# Fitting a minibinder to a helix-turn-helix protein

How does a binder cover a greasy patch that has charged groups beside it? Nonpolar side chains need close-fitting neighbors, while charges need water or a suitable partner. A mostly helical site on a helix-turn-helix protein from Rhodobacterales poses this problem for a 66-residue minibinder. All structures and outcomes here are computed, not measured.

Target sequence: MDVFSNAAQPSGMKKLVAAAILSPEMHPDRVGERITAIRETLSMTKAAFADSIALDRSTLTKVEAGTKGLDIAMGAKIADLYGIGLDFIYRGILSDAPLEIRAALAENMHAARTAKVAARLAPKEH

Starting binder: NDDDDLDAETMDRIERLARRYAIARANGDEEEAERILDELGADGMSYEQQSYLIDAYIYFRKRILQ

Modelled complex:
Amino acid sequence: MDVFSNAAQPSGMKKLVAAAILSPEMHPDRVGERITAIRETLSMTKAAFADSIALDRSTLTKVEAGTKGLDIAMGAKIADLYGIGLDFIYRGILSDAPLEIRAALAENMHAARTAKVAARLAPKEH
Amino acid sequence: NDDDDLDAETMDRIERLARRYAIARANGDEEEAERILDELGADGMSYEQQSYLIDAYIYFRKRILQ
Repeated sequence: MDVFSNAAQPSGMKKLVAAAILSPEMHPDRVGERITAIRETLSMTKAAFADSIALDRSTLTKVEAGTKGLDIAMGAKIADLYGIGLDFIYRGILSDAPLEIRAALAENMHAARTAKVAARLAPKEH
Repeated sequence: NDDDDLDAETMDRIERLARRYAIARANGDEEEAERILDELGADGMSYEQQSYLIDAYIYFRKRILQ
């Protein structure tokens, strides 16, 4: 599982760290799917979830759609309030989420991605 | 054109502010937390800088909680 070979030098560390940090799982598209999964696992509406973290609903909609990145303030509030680790939220590491909800999170992430892909393939009518 | 979004100076600055942000969050000090993000210029950060900030925060927050 070593995606980097010998990233030892400080002057080259930025590019190698950026590659690790910029894994597909940290892209807003993937983070948004996990935010949707969290909300659905908690059985909350967008309005209720946004209110719980002092975020307006339109911003949450953009975050879930992946058109706006999840800033650290919002990620931190979610983790603090619901106990779901930031390594899950930002990096997709399921083991940083509470054990009892991991299966639901995984299922809801898959559902969110499937729905988003279906919406993007749908004809643009109107 | 040698702008390094994550040069050592920038990484060090992000780490210091991430530590302060973690402390503010742990204390429930929302005003201080907002001031720190403003000082950091979080809205203007590149994707790499934001990712590093997130990593640093996770590191410090876990340490405070233990």

In the starting model, the binder's third helix supplies most of the interface, lying against target I21, I72, A76, L86 and Y90 and pairing with target D80, D87 and R91. Each variant mutates the working design, the best binder so far, and is compared with it.

## I54Y

Following I54Y, how does the binder compare with the starting design?

Prediction: It binds far worse. Binder I54, in helix 3, rests against target I72 and Y90. With tyrosine there, no reliable bound arrangement emerges, perhaps because the larger ring cannot fit between the proteins.

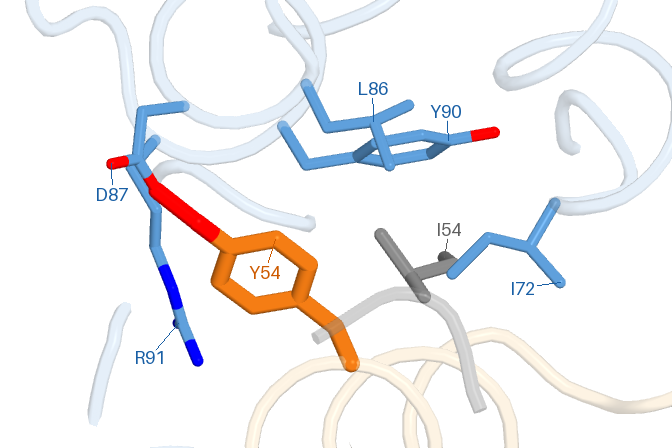
I54Y with target I72, L86 and Y90, showing the old side chain in gray, the new one in orange and target residues in blue. Each close-up shows one of several predicted models, with close polar atoms joined by dashes; the text follows the consensus of the predictions, so the two can differ.

## S51L+Y57K

Would S51L+Y57K tighten or loosen the grip on the target?

Prediction: Loosen it greatly. In helix 3, binder S51 meets target I21, while Y57 covers target I72, A76 and L86. The variant cannot be placed with confidence. Putting a charge on that nonpolar surface is a plausible cause, though the mutations are not separated.

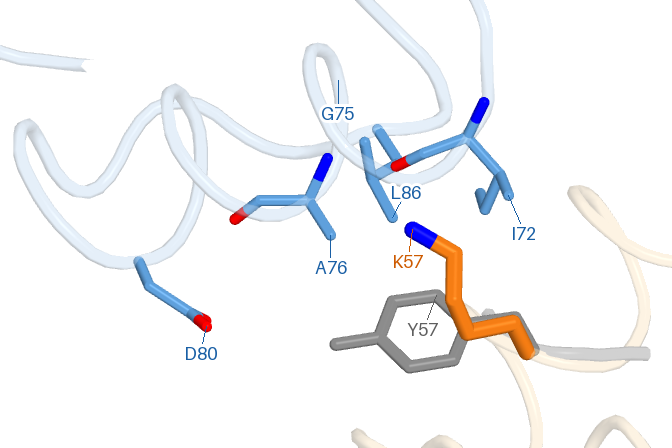
Y57K, overlaid on the earlier design's pose, with target I72, A76 and L86.

## D38E

Would the D38E variant outcompete the working design for the target?

Prediction: Yes, plausibly it would. Neither acid at this helix 2 position touches the target consistently. Elsewhere, binder R61 gains contact with target L86, and binder L37 loses target A73. These changes do not clearly explain the improvement. D38E is carried forward.

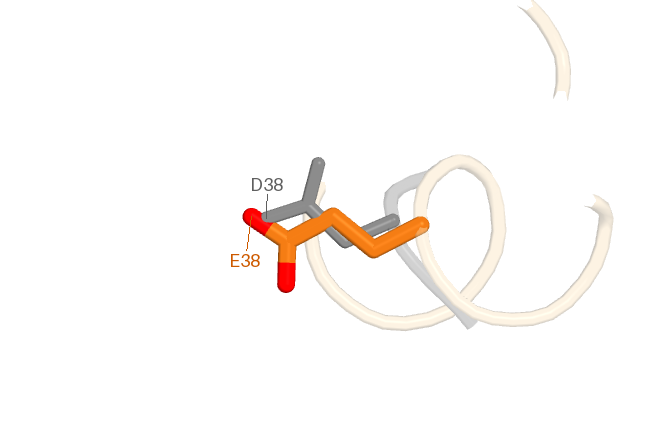
D38E, with no target residue near enough to draw.

## Y57D

Does Y57D damage the interface?

Prediction: Yes, binding likely suffers badly. The ring spanning target I72, A76 and L86 is gone, and no dependable pose remains. Aspartate is short and costly to remove from water, so it probably makes a poor cover for this patch.

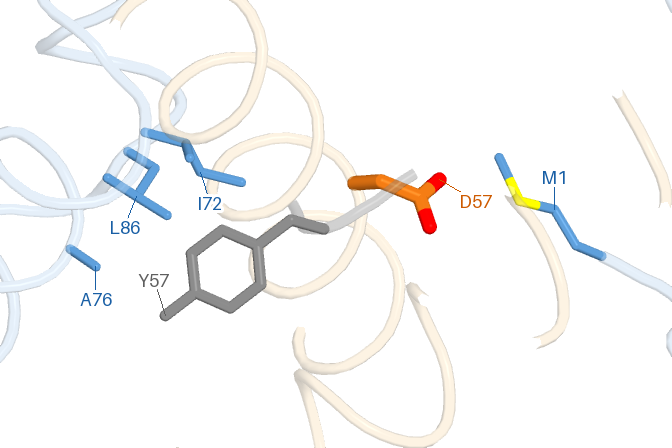
Y57D, overlaid on the earlier design's pose, with target I72, A76 and L86.

## I58F

Would I58F be a step backward?

Prediction: Yes, binding worsens sharply. Binder I58, in helix 3, nestles against target L86, Y90 and R91, whereas the variant has no convincing placement. Phenylalanine is also nonpolar, which suggests that shape matters here as well as greasiness.

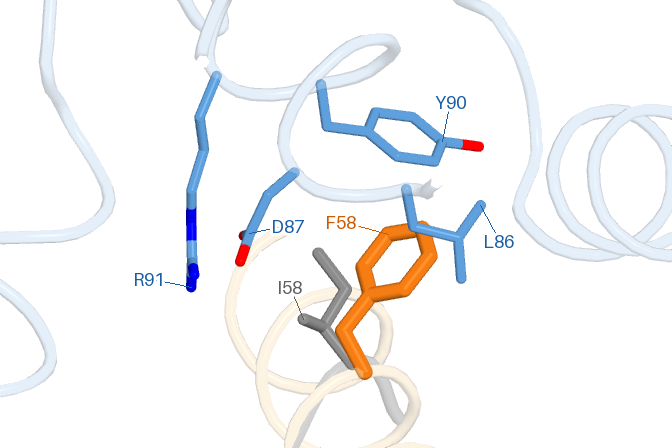
I58F, overlaid on the earlier design's pose, with target L86, Y90 and R91.

## R61Y

True or false: R61Y weakens the modelled binding.

Prediction: True, it becomes much weaker. Binder R61, in helix 3, touches target L86 and forms a salt bridge, a pairing of opposite charges, with target D80. Tyrosine keeps neither contact. A new hydrogen bond from binder Y47 to the backbone of target M26 apparently cannot compensate.

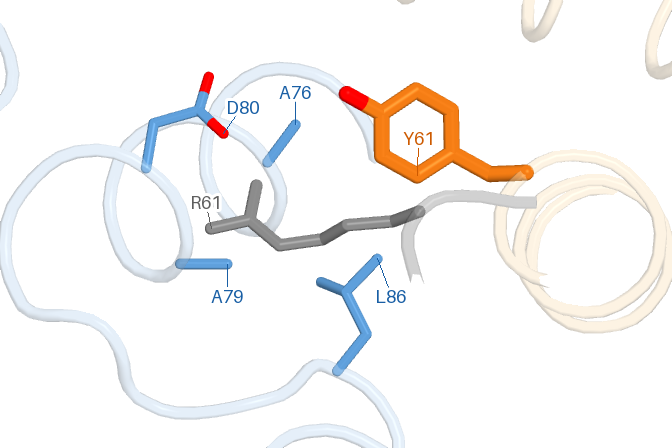
R61Y with target D80 and L86.

## R61E

With R61E, how does binding compare with that of the working design?

Prediction: It is worse. Glutamate loses arginine's contacts with target D80 and L86. Binder L37 and Y57 also release target I72 and A76, respectively, while binder Y47 gains target H27 and P28. The missing salt bridge plausibly hurts both R61 variants, but does not explain why tyrosine fares worse.

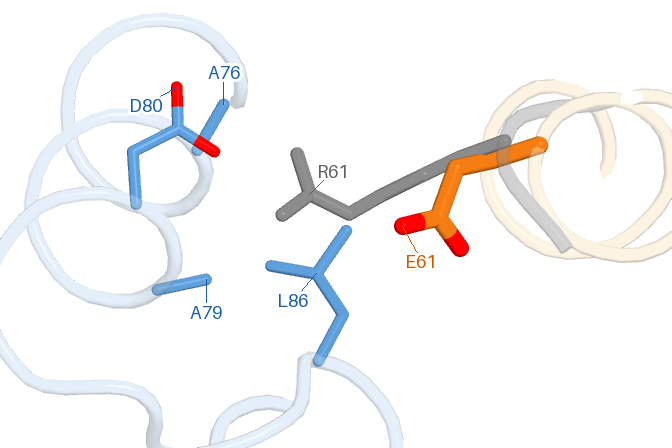
R61E with target A76, D80 and L86.

## I58R

Would I58R strengthen or slacken the binder's hold?

Prediction: Slacken it severely. Isoleucine's packing against target L86, Y90 and R91 gives way to an uncertain pose. Together with I58F, this suggests that the position suits a compact nonpolar side chain.

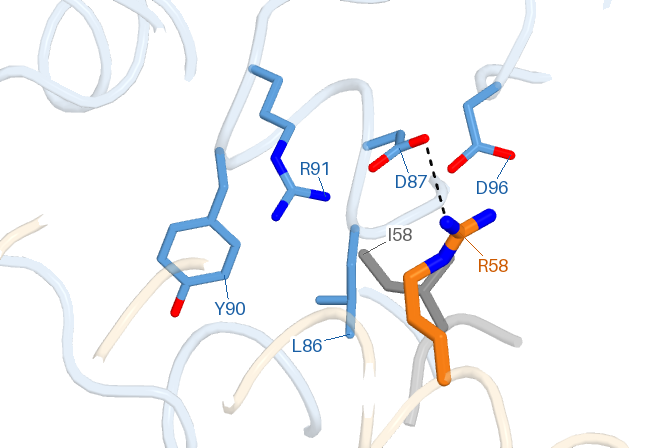
I58R with target L86, D87, Y90 and R91.

## I54R

Would the I54R variant beat the working design to a place on the target?

Prediction: No, it would plausibly lose by a wide margin. Binder I54 leans on target Y90 in the working design, and arginine leaves no trustworthy complex. Like tyrosine, it may be too large and polar for this spot.

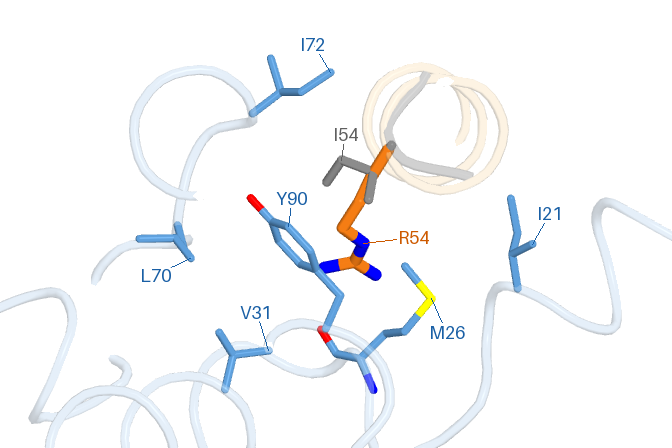
I54R, overlaid on the earlier design's pose, with target M26, I72 and Y90.

## Y21F+Y57W

Can you tell whether Y21F+Y57W harms the interface?

Prediction: Binding likely suffers greatly. Binder Y21, in helix 1, touches target I72, and binder Y57 spans target I72, A76 and L86. Both stay aromatic, yet the pose becomes unreliable. Tryptophan's bulk, the lost hydroxyls or both could be responsible.

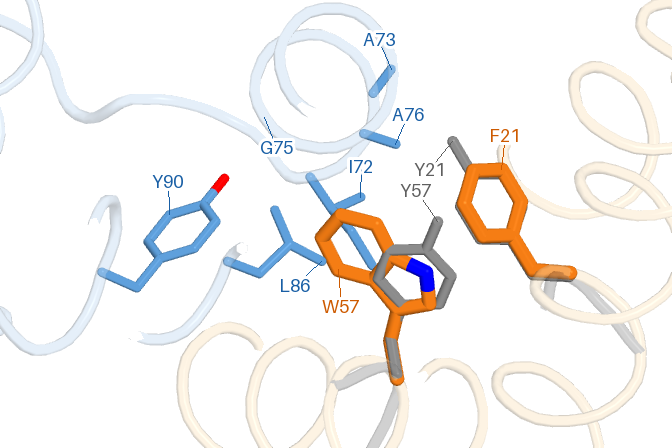
Y21F+Y57W, overlaid on the earlier design's pose, with target I72, A76 and L86.

## M11Y

Would M11Y set this binder back?

Prediction: Yes, binding worsens. Binder M11, in helix 1, lies against target K14, but tyrosine finds no lasting partner. The binder shifts, separating its I58 from target Y90 and its R61 from target L86. A rigid ring may adapt less easily than flexible methionine.

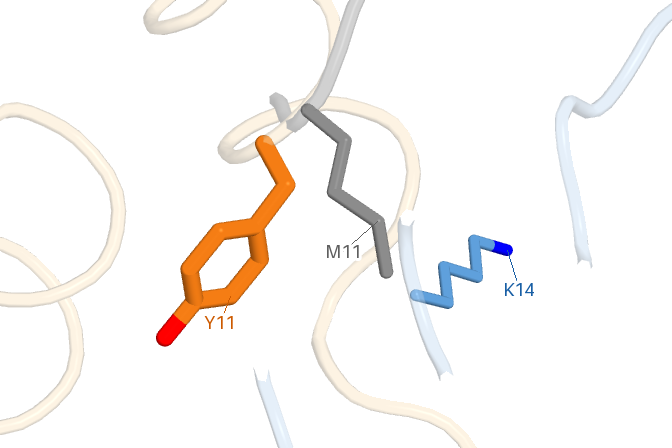
M11Y with target K14.

## A42L

True or false: A42L lowers the predicted affinity.

Prediction: False, binding becomes stronger. Binder A42 sits in a loop without a steady target contact. Leucine reaches target D71, and binder Y47 gains target P28. The longer side chain probably helps by extending the packed surface. A42L joins D38E in the working design.

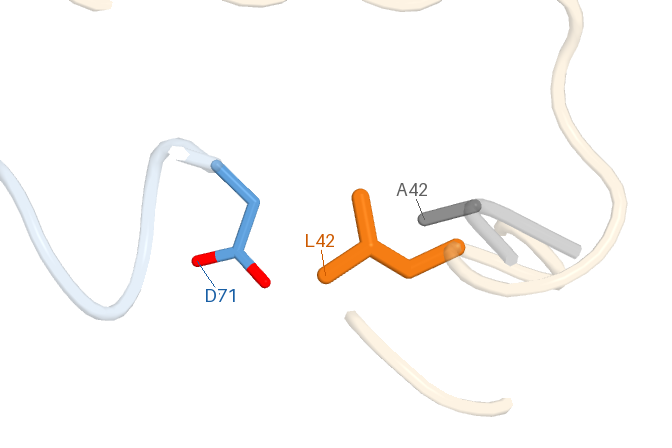
A42L with target D71.

## L53F

After L53F, how does the binder measure up to the working design?

Prediction: It binds far worse. Binder L53, in helix 3, presses on target I72, and phenylalanine leaves the docking uncertain. Several binder side chains converge on that target residue, so there may be little room for a ring.

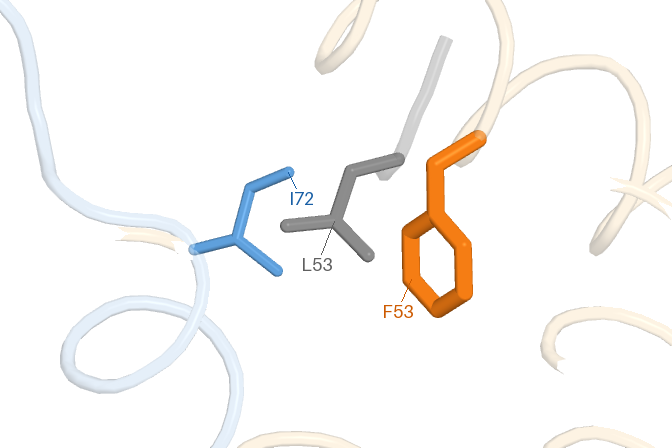
L53F with target I72.

## I54V+R61L

Would I54V+R61L tighten or loosen the grip?

Prediction: Loosen it greatly. The smaller valine keeps target M26 and Y90 but loses I72. Leucine gives up the bridge to target D80 and only grazes L86. The binder moves, and its L37 also leaves target I72. The lost bridge fits the other R61 results, though either mutation could contribute.

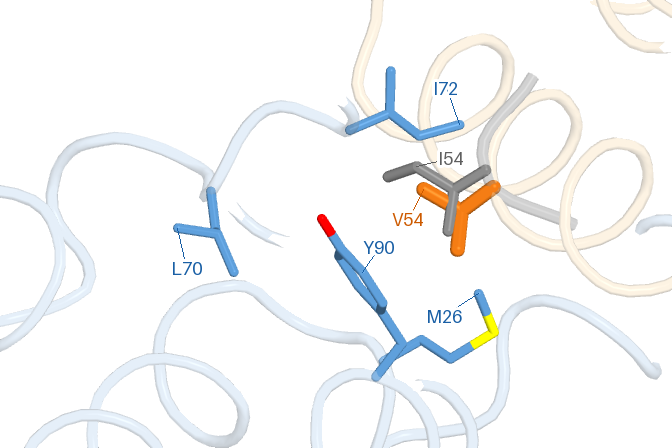
I54V with target M26, I72 and Y90.

## Q50E+D55L

Would the Q50E+D55L variant outcompete the working design?

Prediction: Yes, plausibly. Both positions lie in helix 3. Binder residue 50 only brushes target D71 before and after, while residue 55 trades a salt bridge with target R91 for packing against target A20, M26 and R91. The pose shifts, with binder Y47 losing target P28 and binder I58 losing target R91. Broader nonpolar contact may outweigh these losses, but neither mutation is tested alone. Both are carried forward.

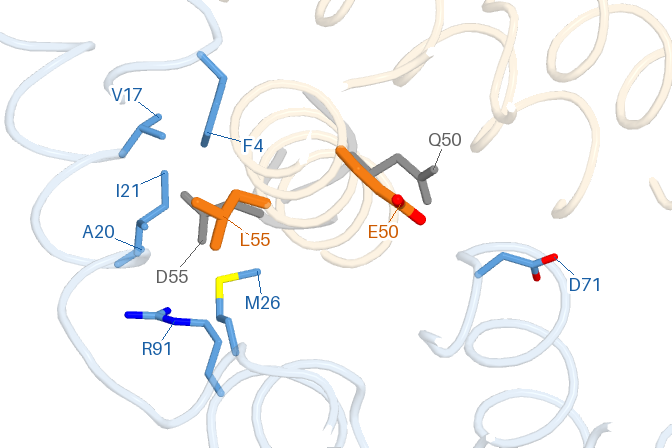
Q50E+D55L with target A20, M26, D71 and R91.

## F60V

Does F60V damage the interface with the target?

Prediction: No, binding likely holds at about the same level. Neither side chain at this helix 3 position steadily engages the target. A salt bridge appears between binder D4 and target K14 without an evident net benefit, and the working design keeps F60.

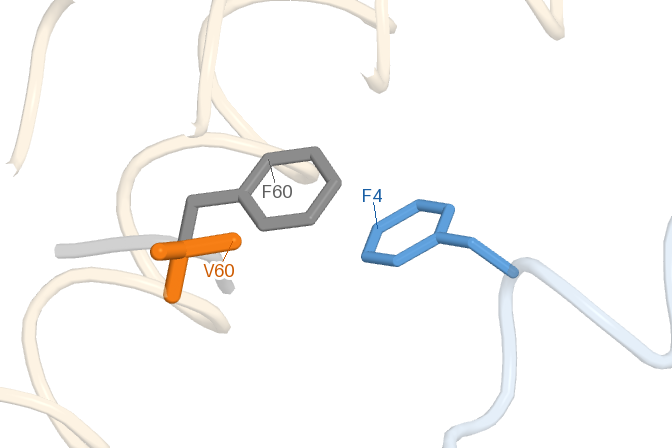
F60V with target F4.

## Y59F

Would Y59F be a step backward?

Prediction: No, more like standing still. Neither ring at this helix 3 position makes a persistent target contact, so the hydroxyl seems to contribute little. The working design keeps Y59.

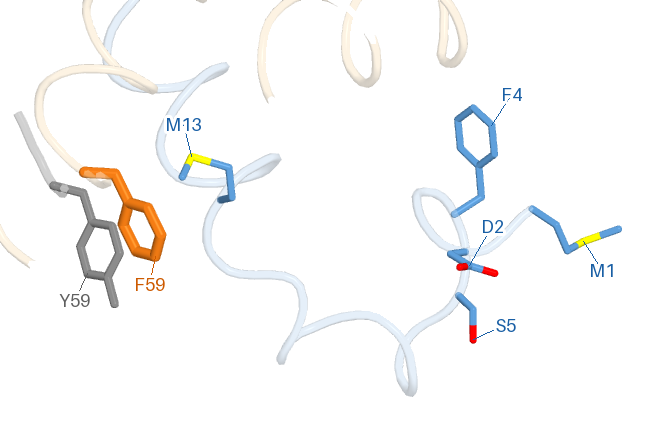
Y59F with target F4, S5 and M13.

## R25D

True or false: R25D makes the computed binding weaker.

Prediction: True, it weakens. Binder R25, in helix 1, lies against target A76 and pairs with target D80. Aspartate instead places a negative charge near that acid, probably turning attraction into repulsion. R25 stays.

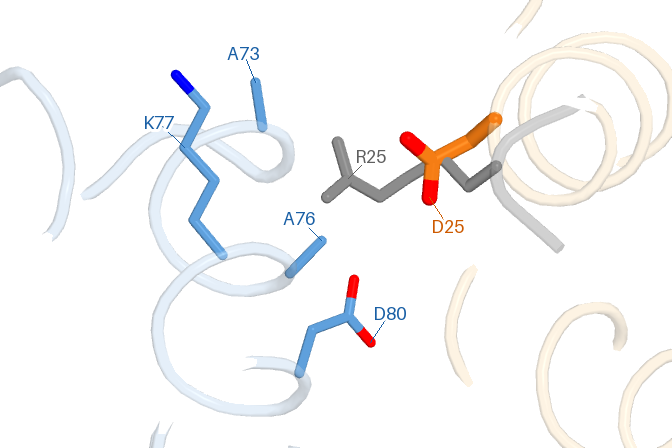
R25D with target A76 and D80.

## What this target wants from a binder

The best design overall carries D38E+A42L+Q50E+D55L. It is predicted to bind far better than the start, with a confidently modelled interface.

Final binder: NDDDDLDAETMDRIERLARRYAIARANGDEEEAERILEELGLDGMSYEQESYLILAYIYFRKRILQ

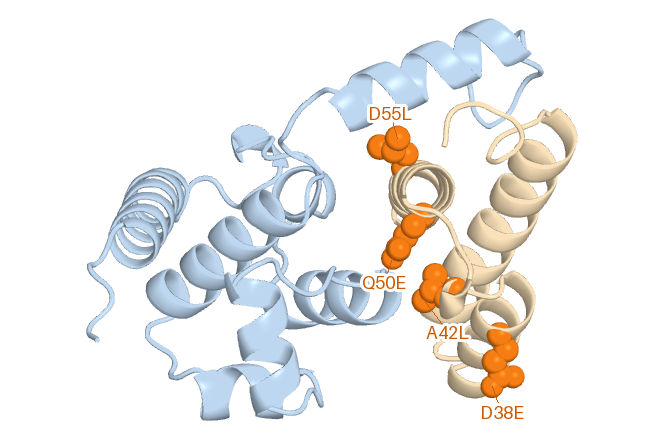
The final complex, with the target in pale blue, the binder in pale orange and side chains that differ from the start as orange spheres.

The predictions favor a closely fitted nonpolar core on helix 3. Binder L53, I54, Y57 and I58 together cover target M26, I72, A76, L86 and Y90, supported by binder Y21 and L37 on target I72. Among the residues tried, branched aliphatic side chains suit positions 53, 54 and 58, and tyrosine suits 57.

Beside this core, they favor arginines at binder positions 25 and 61 facing target D80. Binder K62 pairs with target D87 and binder Y52 rests on target M13 and V17, though neither is varied. Leucine is favored at binder position 42 and, in company with E50, at 55. E38 is favored for unclear reasons.

The predictions argue against aromatic rings at binder positions 11, 53, 54 and 58, charges at 54, 57 and 58, and the loss of either arginine that meets target D80.